Side-chain swaps in a minibinder against chorismate mutase

The starting design was a minibinder of 76 residues, with two helices lying against a mostly helical chorismate mutase from Alphaproteobacteria.

Target sequence: MTELTKPDDCKSMEELRHQIDKLDIKIVKLLAKRSKFIDRATDLKSINGMPARIPDRIESVVSNAREAAQELDLDSDLVEKIWRILIEWSIQREAEIIREE

Starting design: NEEKAALNAFLTILIAMAYGNLQALQRRLARLSAEEAGAGKKEKKEIKKRKRKVRERIRETRSQIRWAEEERRKLN

In silico complex, binder last:
């Protein structure tokens, strides 16, 4: 985020769109990083005999995301809905290799 | 506005991910159906149980897609 021009410093719609495009790439990059950690989690779960879907862990991840949203003045209910989609995506990716439940 | 455009792009990514989740669940349902066709009675009962859970997750995923598409529509 430190590379981005501040919103108020964008002089044109073209410049603004360019900054938004850069932000979107950073979001995709973070999702890719998250996916690599999910792949490592799959390996560890396989070793430990654990399933991809762990209900208590899901609720803990959602709780942490909601708390982070509150600290950043972002709608917690919105963030929860976003994270439940991301978590399901992660579970389905893990489930290609280990048992889902 | 910038916040609106950024949220629109993020919701577009989430919708794509949710559709990916739906496709993965549909493939799992198809694999379970194929496995069921070759299974004995005892195994068929267990497979049907798993299929019911997959169908429930499919319904949830469709609800998530509707929600995300609605949120994106509100921005436009």

Everything said here about structure and binding comes from computed predictions rather than measurements.

The binder's first helix made most of the contacts. Its E2 touched target L16, while F10, L14 and M17 covered a hydrophobic stretch formed by the target's I27, I82, L86 and W89. Binder N21 hydrogen-bonded to the backbone of target I85. From the second helix, W67 rested on the target's L78, K81 and I85. Binder R28, K53 and R57 formed salt bridges with the target's acidic tail, E100 and E101.

The first mutant, E2→F/L25→F, was predicted to bind more tightly and became the current lead. At binder position 2, the ring lay on target P7 and I20, where the glutamate had met L16. At position 25, it kept the leucine's contact with target Q92 and added E88. A nonpolar ring plausibly suits proline and isoleucine better than a charge does, but either swap could have supplied the gain.

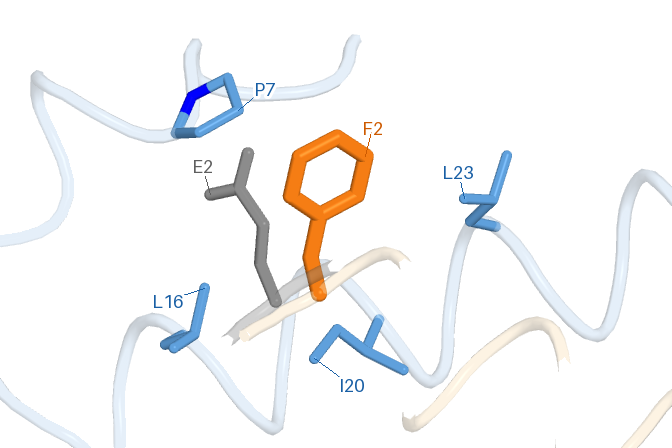
Binder swap E2→F, with the old side chain in gray, the new one in orange, and target P7, L16, I20 and L23 in blue. Throughout, dashed lines are the polar contacts of just the one model drawn; a bond that most other predictions lack is treated as absent in the text.

With F2→N/A6→Y, computed binding held about level, and the lead stayed. The asparagine kept target P7 but lost I20, while the tyrosine settled on target L23, which the alanine had only grazed. A loss and a gain may have cancelled.

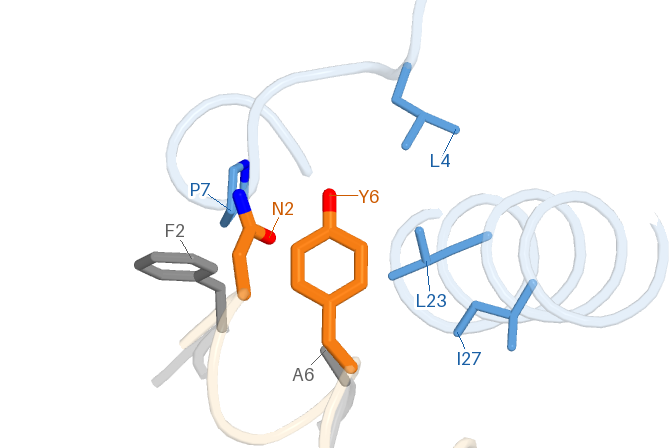
F2→N/A6→Y near target L4, P7, L23 and I27, with the old binder overlaid on the new pose.

A9→M was predicted to be harmless, but no improvement, and was set aside. The methionine leaned on target D24, which the alanine had scarcely reached. A charged aspartate probably offers a greasy side chain little reward.

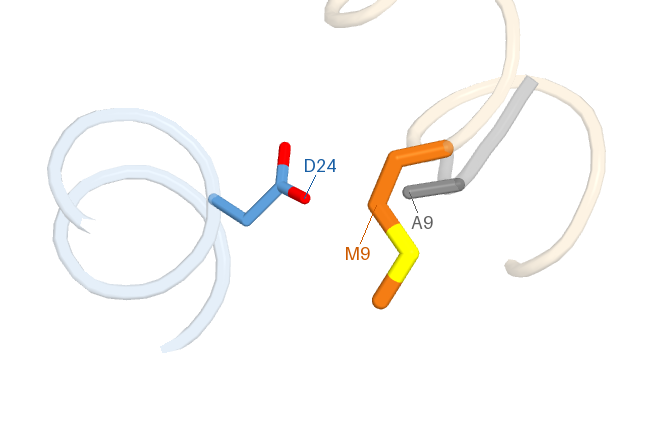
A9→M beside target D24.

Next came A6→I/M17→K, which ranked far worse. The complex could no longer be placed with confidence, so there were no new contacts to read. Binder M17 had rested on target L86 and W89, and burying a charge there would be costly, though the bulkier residue at position 6 may share the blame.

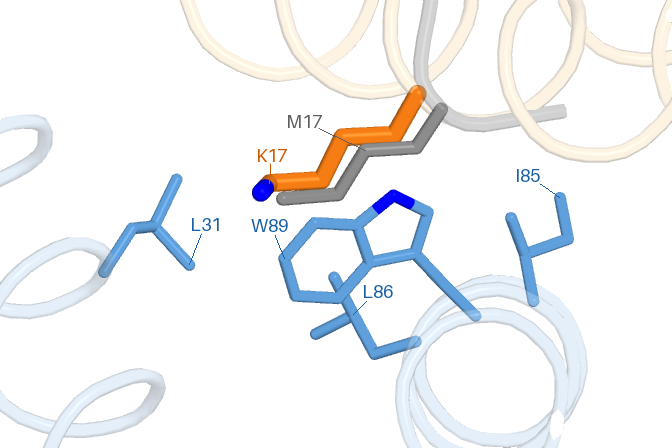
M17→K with target L31, I85, L86 and W89.

For A5→Y/F10→Y, predicted affinity decreased. Binder position 5 touched target I20 both before and after. Position 10 had met target I27, L31 and I82, but as tyrosine it retained only I27. Its hydroxyl may sit poorly among those nonpolar residues, although the swaps were not separated.

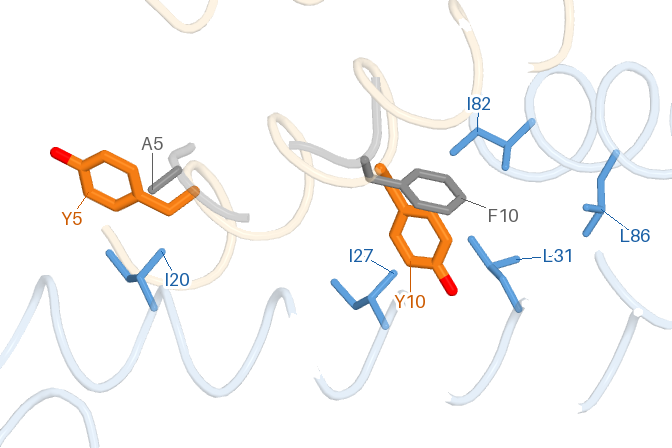
A5→Y/F10→Y among target I20, I27, L31, I82 and L86.

L14→A ranked better and joined the lead. The leucine had contacted target I82, I85 and L86, whereas the alanine touched only I85. Binder L11 and W67 now reached target I82, while F10 let go of it. Perhaps the leucine had crowded the interface, and trimming it allowed the helices to settle.

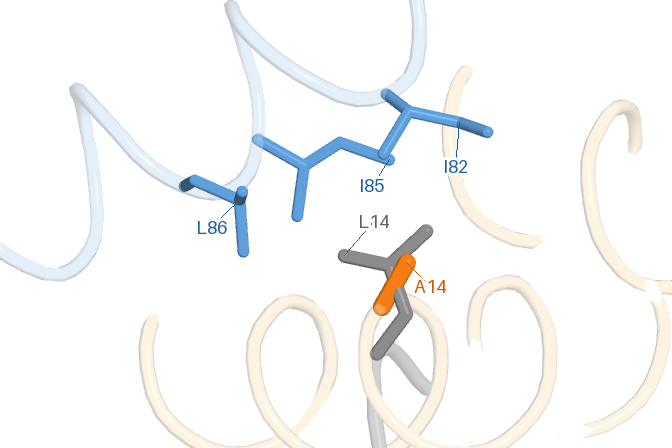
L14→A facing target I82, I85 and L86.

Computed binding went down with F2→R. The phenylalanine had been lying across target P7, L16, Q19 and I20, and the arginine met just P7 and L23. Binder F10 picked up target I82 and W83, evidently without making up the difference. This lone swap suggests that the largely nonpolar patch prefers a ring to a flexible, charged chain.

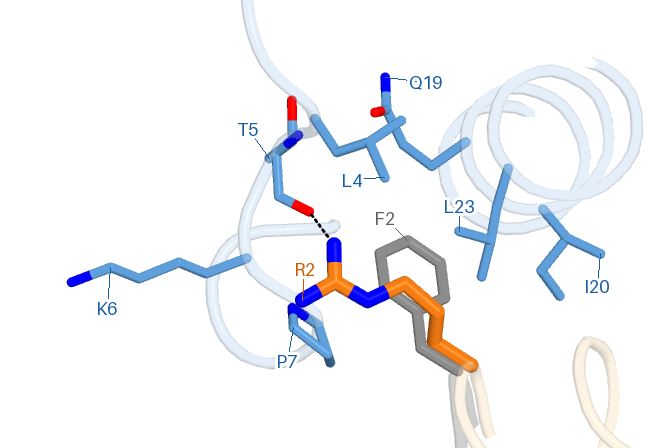
F2→R near target L4, P7, Q19, I20 and L23.

The F2→Q/Q64→W mutant was predicted to bind more weakly than the lead. Of the ring's partners, the glutamine kept only target P7. The tryptophan preserved position 64's contact with target I85, and also packed on K81 and hydrogen-bonded to its backbone. However, binder A14 lost target I85, and W67 lost I82. Uncovering the patch at position 2 is a likely cost, but the tryptophan may also have unsettled its neighbors.

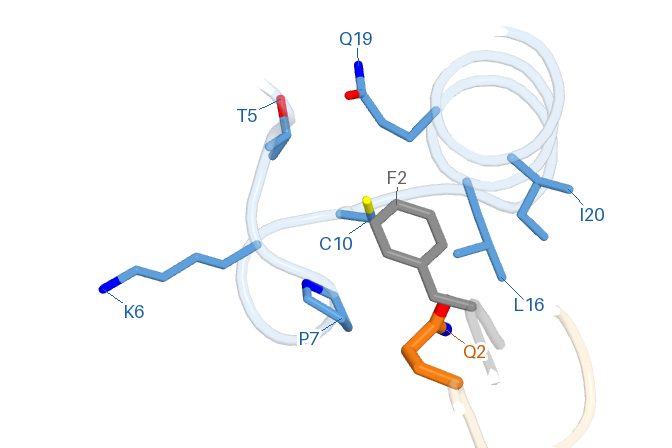
F2→Q near target P7, L16, Q19 and I20.

A14→Y was predicted to be very harmful. The tyrosine touched target K81 and I82 as well as the alanine's partner, I85. Meanwhile, binder L11 lost target I82, and distant F2 lost L16 and Q19. Alanine had outranked both leucine and tyrosine, suggesting that bulk here wedges the binder out of position, however many neighbors it touches.

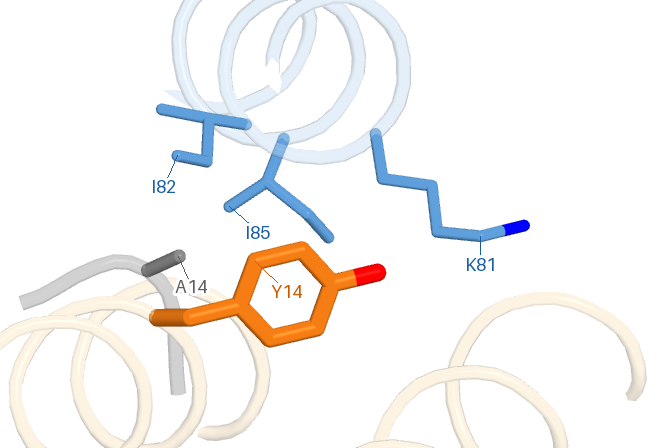
A14→Y against target K81, I82 and I85.

With A9→M/F10→I, predicted affinity increased, and both swaps entered the lead. The methionine packed against target D24 and I27, which the alanine had merely brushed. The isoleucine held target I27, as the phenylalanine had, and regained I82. Since A9→M alone had made little difference, a better fit at position 10 is a reasonable guess. That test used an earlier lead, however, and the swaps may have worked together.

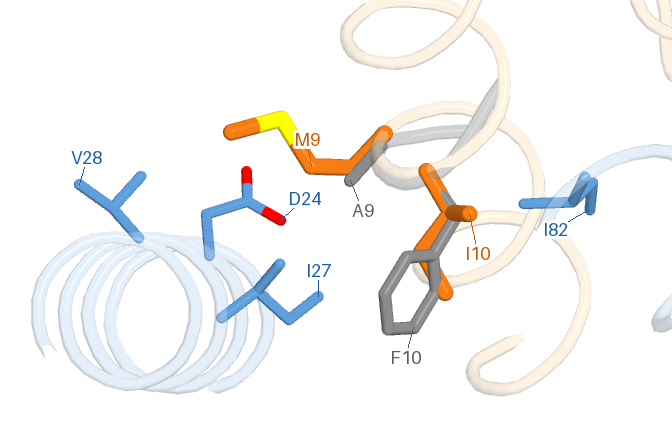
A9→M/F10→I with target D24, I27, V28 and I82.

R28→N ranked about the same as the current lead and was not kept. The arginine had a hydrogen bond to target Q92 and a salt bridge with E100, while the asparagine hardly reached either. Such bonds at the edge of an interface compete with water, which may explain why they seemed dispensable.

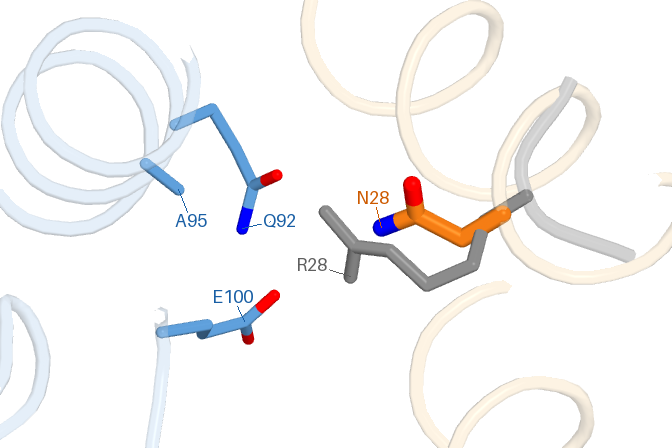
R28→N near target Q92, A95 and E100.

Computed binding fell sharply for F2→G/M17→V. The phenylalanine had spanned target L4, P7, L16, Q19, I20 and L23, and the glycine made no lasting contact. The valine kept target W89 but exchanged L86 for I85, and binder N21 lost a hydrogen bond to the W89 backbone. Both swaps removed nonpolar surface, and both residues are relatively poor helix formers, so either could have hurt.

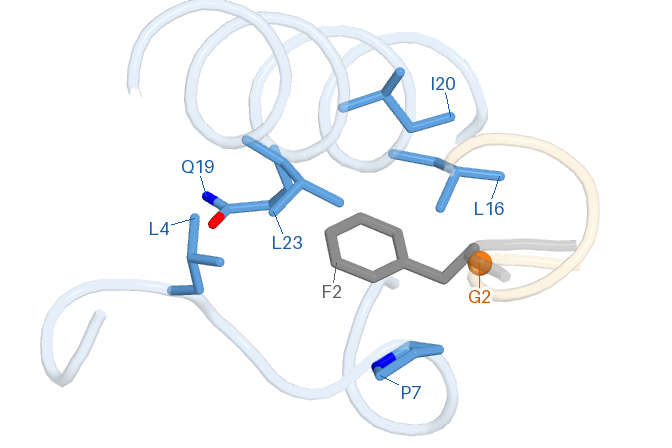
F2→G with target L4, P7, L16, Q19, I20 and L23.

M17→Y/A24→S left predicted affinity about unchanged, so the lead stood. The tyrosine kept the methionine's partners, target L86 and W89, and added L31. The serine touched target Q92 just as the alanine had. Elsewhere, binder L7, L11 and A14 lost target L78, I82 and I85, respectively, possibly offsetting the ring's extra reach.

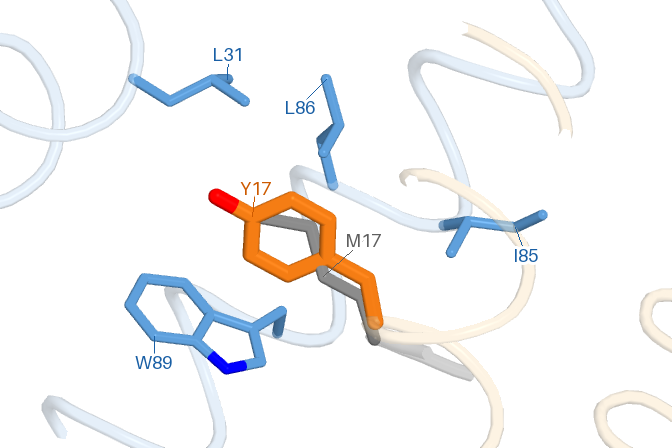
M17→Y among target L31, I85, L86 and W89.

On its own, A24→S was predicted to be neutral and was left out. The contact with target Q92 persisted, so either small side chain seemed to fit beside that polar residue. This also pointed to the tyrosine as the source of the previous mutant's lost contacts.

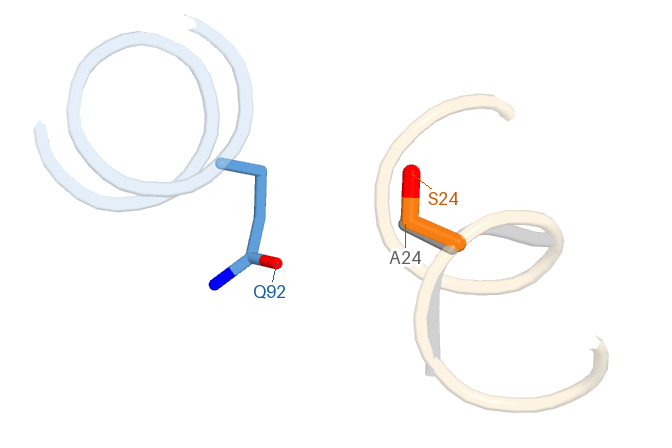
A24→S beside target Q92.

F2→H/A6→D ranked worse. The histidine retained only target P7 and L16 from the phenylalanine's broad patch. The aspartate, replacing an alanine that skimmed target L23 and I27, brought a negative charge close to target D24. Poorer packing and charge repulsion are both plausible causes.

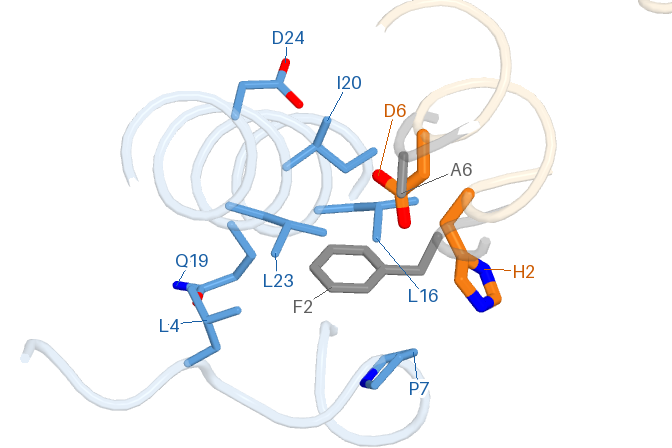
F2→H/A6→D near target P7, L16, I20, L23 and D24.

For M17→Y/E70→R, computed binding barely moved, and neither swap was adopted. Binder position 70 had no stable target contact with either charge. The tyrosine again added target L31 to L86 and W89, and again binder L7, L11 and A14 lost their contacts. The ring seemed to be accommodated with no net benefit.

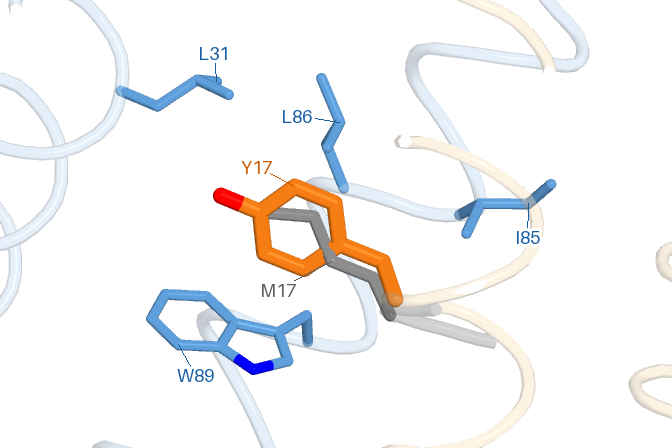
M17→Y with target L31, I85, L86 and W89.

The best design overall therefore carried E2→F/A9→M/F10→I/L14→A/L25→F. It ranked far better than the starting design, and its interface was predicted with confidence.

Final design: NFEKAALNMILTIAIAMAYGNLQAFQRRLARLSAEEAGAGKKEKKEIKKRKRKVRERIRETRSQIRWAEEERRKLN

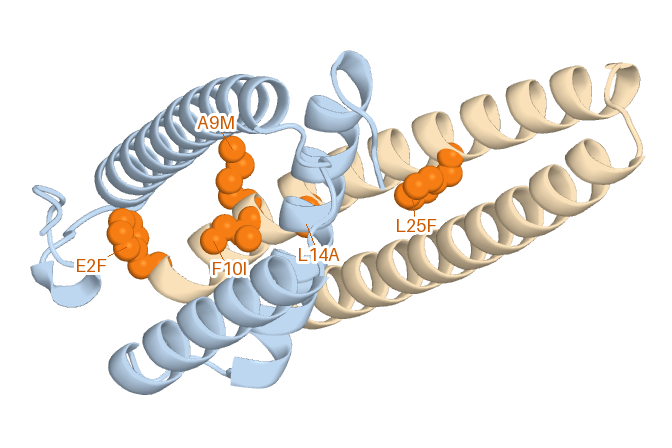
The whole final complex, with the target in pale blue, the binder in pale orange, and side chains that differ from the start as orange spheres.

For this target, the predictions favor a mostly nonpolar face along the binder's first helix, with side chains sized to fit. They favor phenylalanine at position 2, over target P7, L16, I20 and L23, and the pairing of M9 with I10 around target I27 and I82. Position 14, facing target I85, appears to need a small residue. Position 17 suits a large, uncharged one, methionine or tyrosine, against target L86 and W89.

Binder F25, on target E88 and Q92, was never tested alone. N21, with its backbone hydrogen bonds, R57 at the acidic tail and W67 on target L78, K81 and I82 also carried the modelled interface, but were never varied. Positions 24, 28 and 70 tolerated the swaps tried.

The predictions argue most clearly against bulk at position 14 and arginine at position 2. On the weaker evidence of paired swaps, they also discourage glycine, glutamine or histidine at position 2, tyrosine at 10, lysine or valine at 17, and an acidic residue next to target D24.